# Shaping a minibinder against a Nocardia toxin

The target was a PemK/MazF family toxin from a type II toxin-antitoxin system in Nocardia. Its binding site combined a hydrophobic stretch, where a helix ran through a loop into a strand, with several charged side chains nearby.

Target sequence: MTSAHPDAARPRQGEVWAFAPSIAGRAAPSSLGPDLVLVVSNSRDNAMLPHIAVLPVANAPATDLTVLLEVGDPRPGMTVDVTRGRTIPKRWLVSCEGSVTRKKMREVFAAEVQYRCPEPE

Starting 70-residue binder: SERELIERFAKLFIEDVENGKMAEAEAASDRISELMDQLPETEENEEFANRIQREMLAALREYRRRRGEQ

In silico complex, binder last:
Amino acid sequence: MTSAHPDAARPRQGEVWAFAPSIAGRAAPSSLGPDLVLVVSNSRDNAMLPHIAVLPVANAPATDLTVLLEVGDPRPGMTVDVTRGRTIPKRWLVSCEGSVTRKKMREVFAAEVQYRCPEPE
Amino acid sequence: SERELIERFAKLFIEDVENGKMAEAEAASDRISELMDQLPETEENEEFANRIQREMLAALREYRRRRGEQ
């Protein structure tokens, strides 16, 4: 199998996924559309472990604590909230929306560092 | 119980990783995932699942450290 095909058993760092906390049979969790997450944990770990680390992706204004998704990323205009990281089971992943650019992934990590270690140079 | 089975498969996962048996480790992880789906969604079970996840991750990182960095 070649490496680029999206696979919920092997989500890759940088992929944006629709997710549902109780996948089968749960009432819609919100009337605001699908819940979306950006996968931030390492792709090699994700392939071998039941859980992954993610950040929420939402229709919310860009701030110092969010990263705006742009043309070239999935869901341009939405924002990644680096303050609300969580670990979720892979089984909650429903459908892949694509991968953010490498530049955008670096922006996300940089923002996360600023949030957790706010000692600017 | 599901927790006891998860513990047993986690031990198998860790042993398989330590011995470089990655295909077997992946199979054990798949079994753990299936069993975790059967756990009621309670705070206690979430804490348990998080502990299991941490132990499995630690084994993977140690195996890679031995092979790749040392």

Every complex described here was modelled, so structures and outcomes alike were predictions rather than measurements. Each mutant carried swaps in the binder and was compared with the template, meaning the best design up to that point.

## Around the target's Met48, Leu49 and Pro50

For the binder carrying S33W/Q53F/R64E, predicted association was strongly disfavored relative to the starting template. Binder Ser33 had grazed target Pro50, Gln53 had hydrogen-bonded to the backbone of target His51, and Arg64 had formed a salt bridge with target Asp45. The mutant could not be placed reliably. Added bulk, a lost hydrogen bond or the reversed charge could each have contributed.

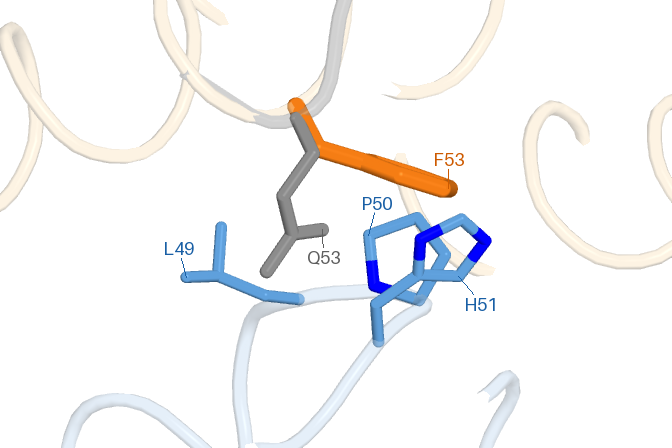
Q53F laid onto the template's pose by target Leu49, Pro50 and His51, with the old side chain gray, the new one orange and target residues blue. Dashes in these pictures mark polar contacts in a single prediction; a bond that most other predictions lack is treated as absent in the text.

E26L was assessed next, and the mutant was predicted to outperform the template. Binder Glu26 had paired with target Arg10 while resting against target Met48. Leucine gave up the salt bridge but kept the packing, suggesting that a nonpolar neighbor for the methionine was worth more than the charge pair. This mutant became the template.

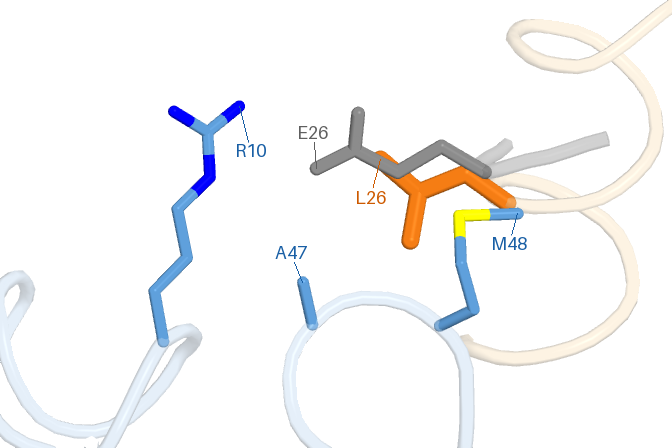
E26L beside target Arg10, Ala47 and Met48.

With F13M/L26W/S29I, modelled binding came out far weaker. Binder Phe13 had lightly touched target Met48 and Leu49, while binder Leu26 had packed against that methionine and Ser29 had hydrogen-bonded to its backbone. No dependable binding mode emerged. Isoleucine lacks serine's hydroxyl, but its effect could not be separated from the other swaps.

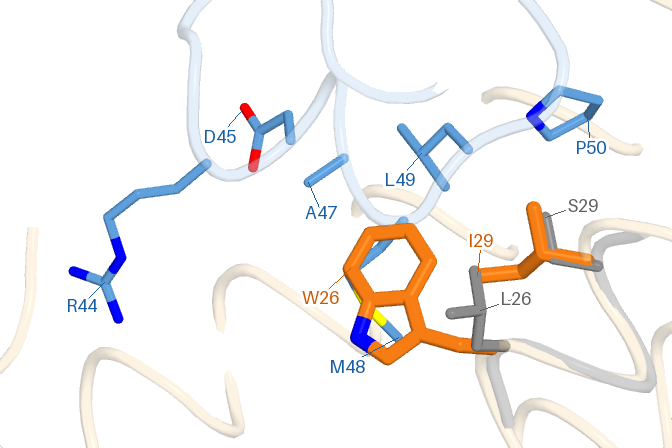
L26W/S29I laid onto the template's pose near target Met48, Leu49 and Pro50.

D37N/Q53M/M56Q was a large predicted regression. Binder Asp37 had formed a salt bridge with target Arg91, Gln53 had bonded to the backbone of target His51, and Met56 had covered target Leu49 and Pro50. The mutant's placement was uncertain, perhaps because it gave up a charge, a hydrogen-bonding group and a hydrophobic side chain at once.

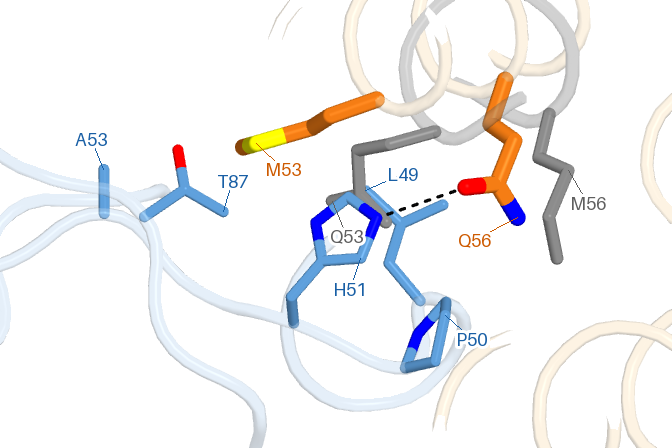
Q53M/M56Q near target Leu49, Pro50 and His51.

## The rim at the target's Trp92

Adding E41F was expected to weaken binding. Glu41, in a binder loop, had only brushed target Ala24 and Trp92, whereas phenylalanine settled against that tryptophan. Such aromatic packing is often favorable, so the contacts did not explain the setback.

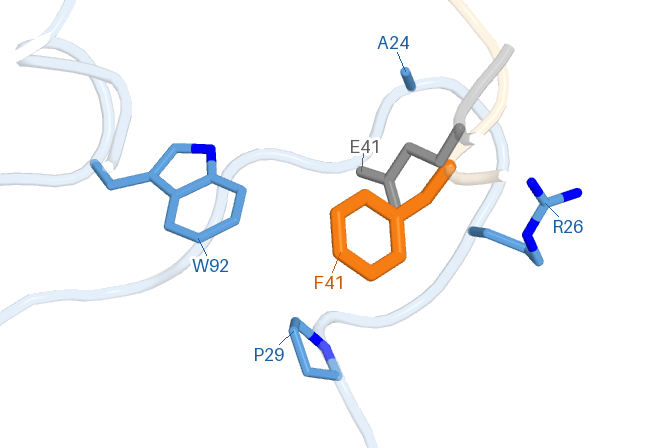
E41F among target Ala24, Arg26, Pro29 and Trp92.

## Where the binder's helices met the hydrophobic stretch

For the S33R/E34I/L57W mutant, computed association was heavily disfavored. In the template, binder Ser33 lay against target Pro50, Glu34 skimmed target Arg91, and Leu57 packed against target Asp45 and Leu49. The mutant gave no trustworthy complex. Arginine and tryptophan may have been too large for positions already in contact with the target.

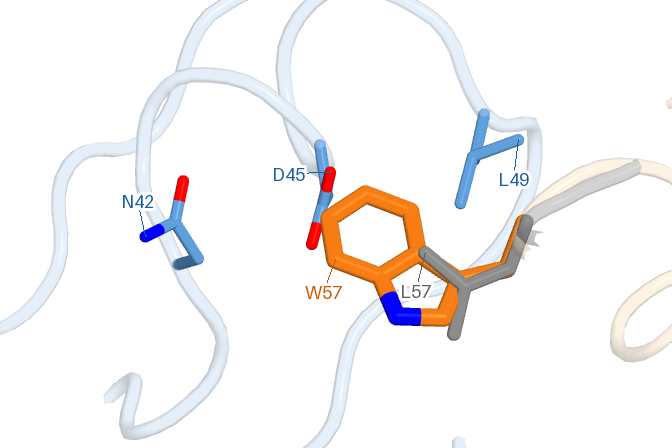
L57W laid onto the template's pose by target Asn42, Asp45 and Leu49.

Assessed alone, S29W was predicted to underperform the template by a wide margin. Ser29, on the binder's second helix, had hydrogen-bonded to the backbone of target Met48, and with tryptophan there the binder found no convincing position. A serine that reaches the partner's backbone sits very close to it, probably leaving no room for an indole ring.

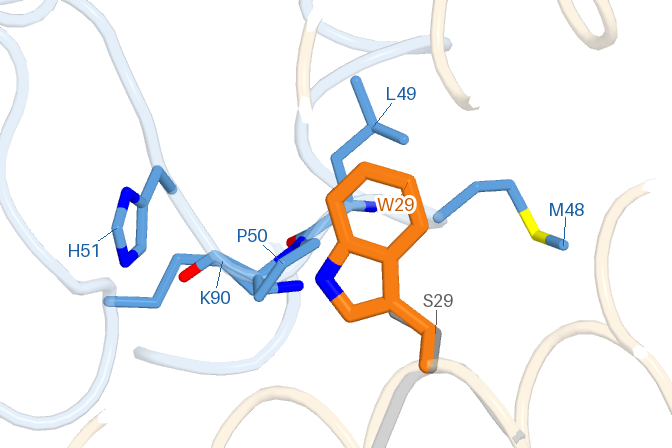
S29W laid onto the template's pose near target Met48, Leu49 and Pro50.

With S33L/E34F/Q53L, predicted binding came out much weaker. Hydrophobic side chains replaced the binder's serine on target Pro50, its glutamate near target Arg91 and its glutamine on target Leu49 and His51. The resulting complex was too uncertain to reveal new contacts.

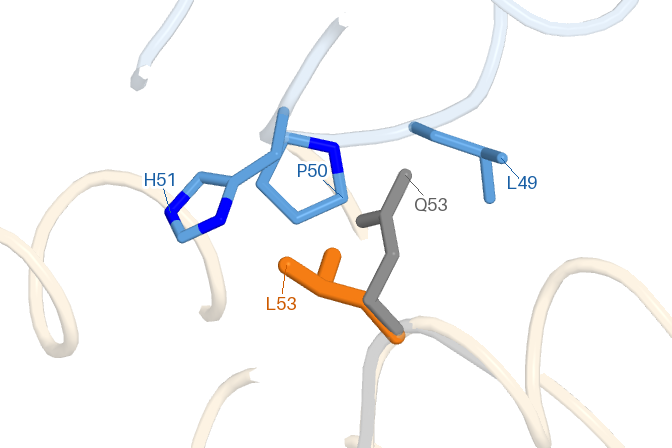
Q53L from the triple mutant, laid onto the template's pose by target Leu49, Pro50 and His51.

Q53L by itself brought essentially no predicted change. Leucine lost the backbone hydrogen bond and packed against target Pro50 and His51, while binder Met36 and Met56 came away from that proline. The hydrogen bond therefore looked replaceable, and the preceding loss more likely arose from S33L, E34F or the combination. The template kept Gln53.

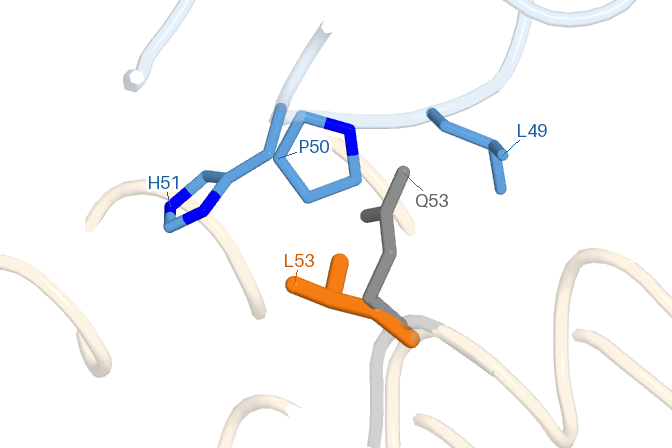
Q53L alone, beside target Leu49, Pro50 and His51.

## The flanks at the target's Arg91 and Arg44

Adding E34D/E41W/E69I was expected to tighten binding. Binder Asp34 formed a salt bridge with target Arg91, which the longer glutamate had hardly engaged. Binder Trp41 lay against target Pro89 and Trp92, while binder Ile69 gave up a salt bridge to target Arg44.

Elsewhere, binder Ser33 met target Arg91, binder Glu46 paired with target Arg86, and binder Met36 left target Pro50. No single swap could take the credit, especially as phenylalanine at binder position 41 had fared worse. All three were carried into the new template.

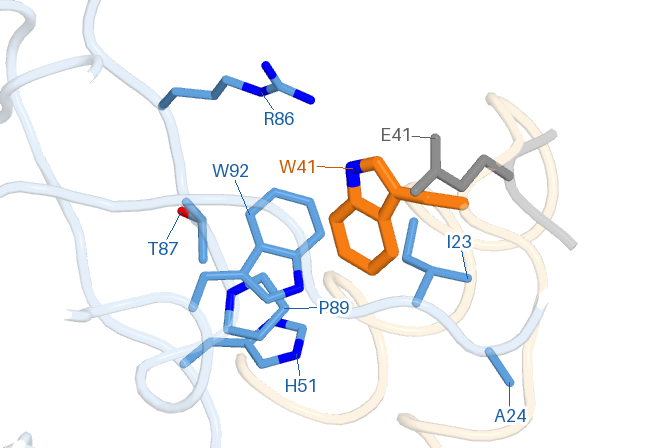
E41W with nearby target residues including Ala24, Pro89 and Trp92.

For the binder carrying Q70S, predicted association was on par with the template. The binder's terminal residue kept its backbone hydrogen bond to target Arg44, which plausibly explained why the side chain mattered little. Gln70 stayed.

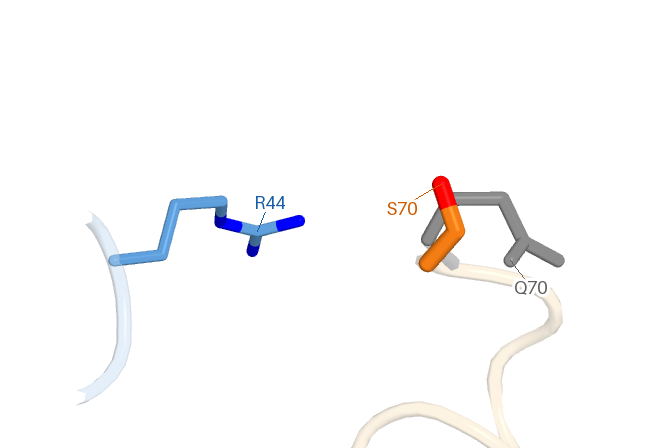
Q70S beside target Arg44.

## Around the target's His51

When M36F was assessed, the modelled binder outperformed the template. Both side chains packed against target His51, but a flat, rigid ring may have suited the histidine better than flexible methionine. Binder Ala49 also came to rest on that histidine, and binder Asn50 gained a hydrogen bond to target Thr87. Phe36 joined the template.

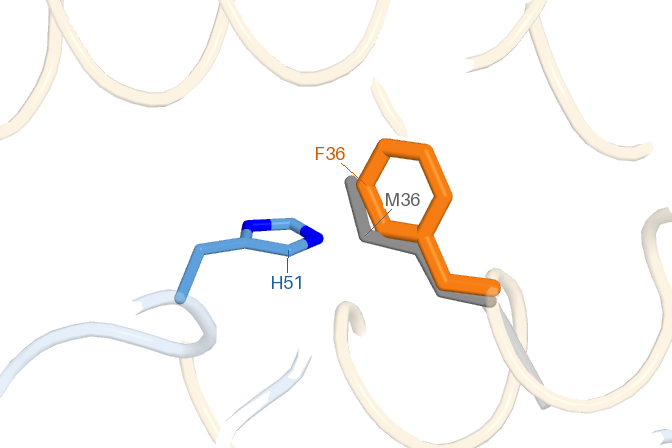
M36F beside target His51.

With A49E, computed binding came out far weaker. The binder's alanine had sat against target His51, but glutamate made only glancing contact. Although binder Phe36 gained target Pro50, binder Ile32 lost it, Trp41 left target Pro89, and Glu46 lost its salt bridge to target Arg86. A long, charged side chain in this close space seemed to unsettle the surrounding interface.

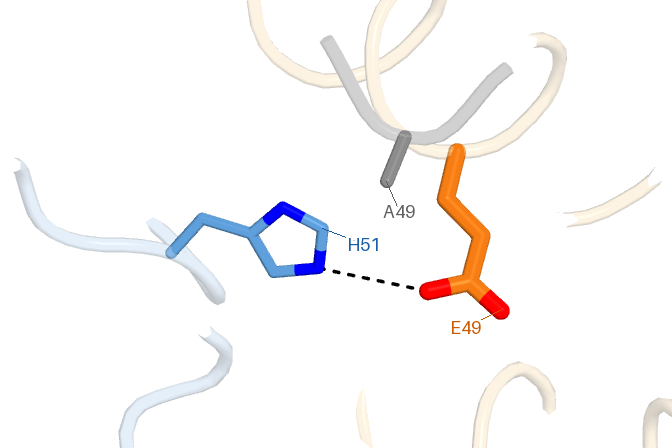
A49E beside target His51.

F36Y amounted to no real change in predicted binding. Tyrosine kept a ring against target His51 and also reached target Pro50. Binder Asp30 gained a backbone hydrogen bond to target Arg91, but the contacts made by binder Ala49 and Asn50 disappeared. Gains and losses apparently balanced, and the template kept phenylalanine.

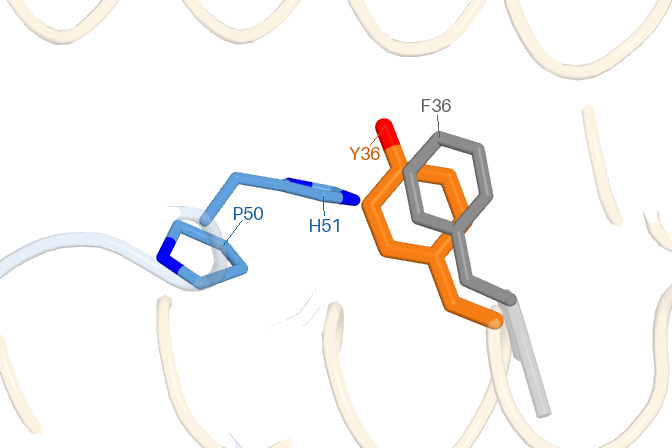
F36Y beside target Pro50 and His51.

## Charge pairs with the target's Arg91 and Arg86

Adding D37E was expected to leave binding about the same. Like aspartate, glutamate made a salt bridge with target Arg91 and a backbone-to-backbone hydrogen bond with target Ala24. Extra packing on the arginine brought no evident benefit, so binder Asp37 remained.

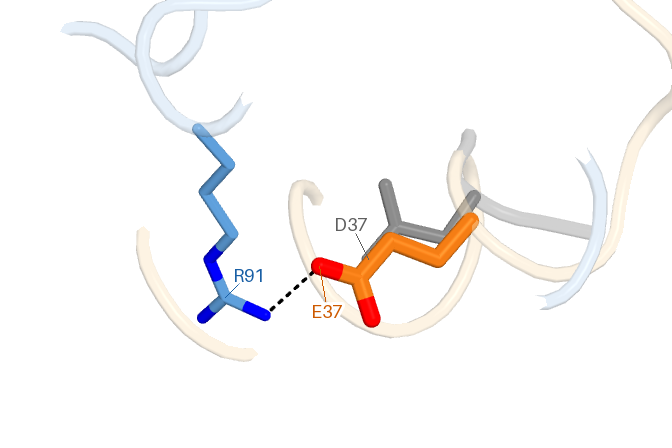
D37E beside target Arg91.

For the E46Q mutant, modelled association was level with the template. Neutral glutamine lost the salt bridge to target Arg86, and binder Asn50 lost its hydrogen bond to target Thr87. These polar contacts seemed to add little, perhaps because water could satisfy the same groups. The swap was not kept.

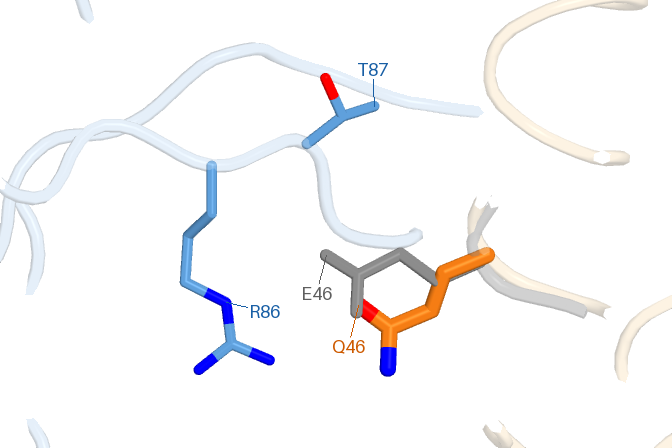
E46Q near target Arg86 and Thr87.

## The interface as a whole

The best design carried E26L/E34D/M36F/E41W/E69I. It was predicted to bind far better than the starting binder, with a confidently modelled interface.

Its sequence: SERELIERFAKLFIEDVENGKMAEALAASDRISDLFDQLPWTEENEEFANRIQREMLAALREYRRRRGIQ

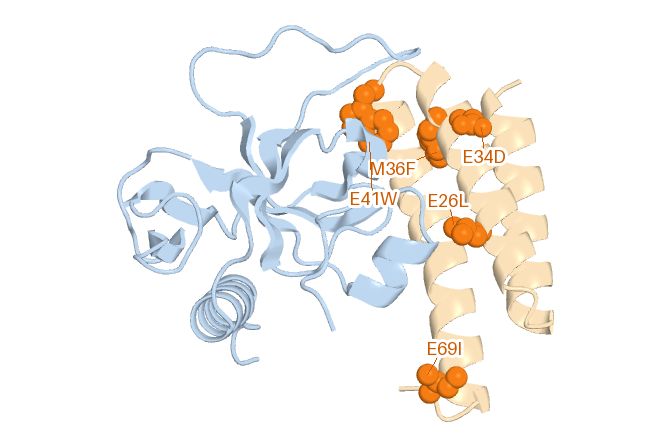
The final complex, with the target pale blue, the binder pale orange and side chains that differ from the start as orange spheres.

The predictions favored a nonpolar cover over target Met48, Leu49 and Pro50, supplied by binder Phe13, Leu26, Ile32, Met56, Leu57 and Leu60, although only position 26 was tested alone. Against target His51, they favored phenylalanine or tyrosine at binder position 36 and a small alanine at 49, while 53 accepted glutamine or leucine.

Around that core, the favored binder offered Asp34 and either acid at 37 to target Arg91, Arg61 and Arg64 to target Asp45, and Trp41 to target Pro89 and Trp92. Binder Asp34 and Trp41 were supported only as part of a combined change, and positions 46 and 70 tolerated the polar swaps tried.

The predictions argued against bulk at binder Ser29, a long acidic side chain at Ala49 and phenylalanine alone at position 41. Every mutant that enlarged binder Ser33 also fared far worse, though always alongside other swaps, so keeping it small was the cautious choice.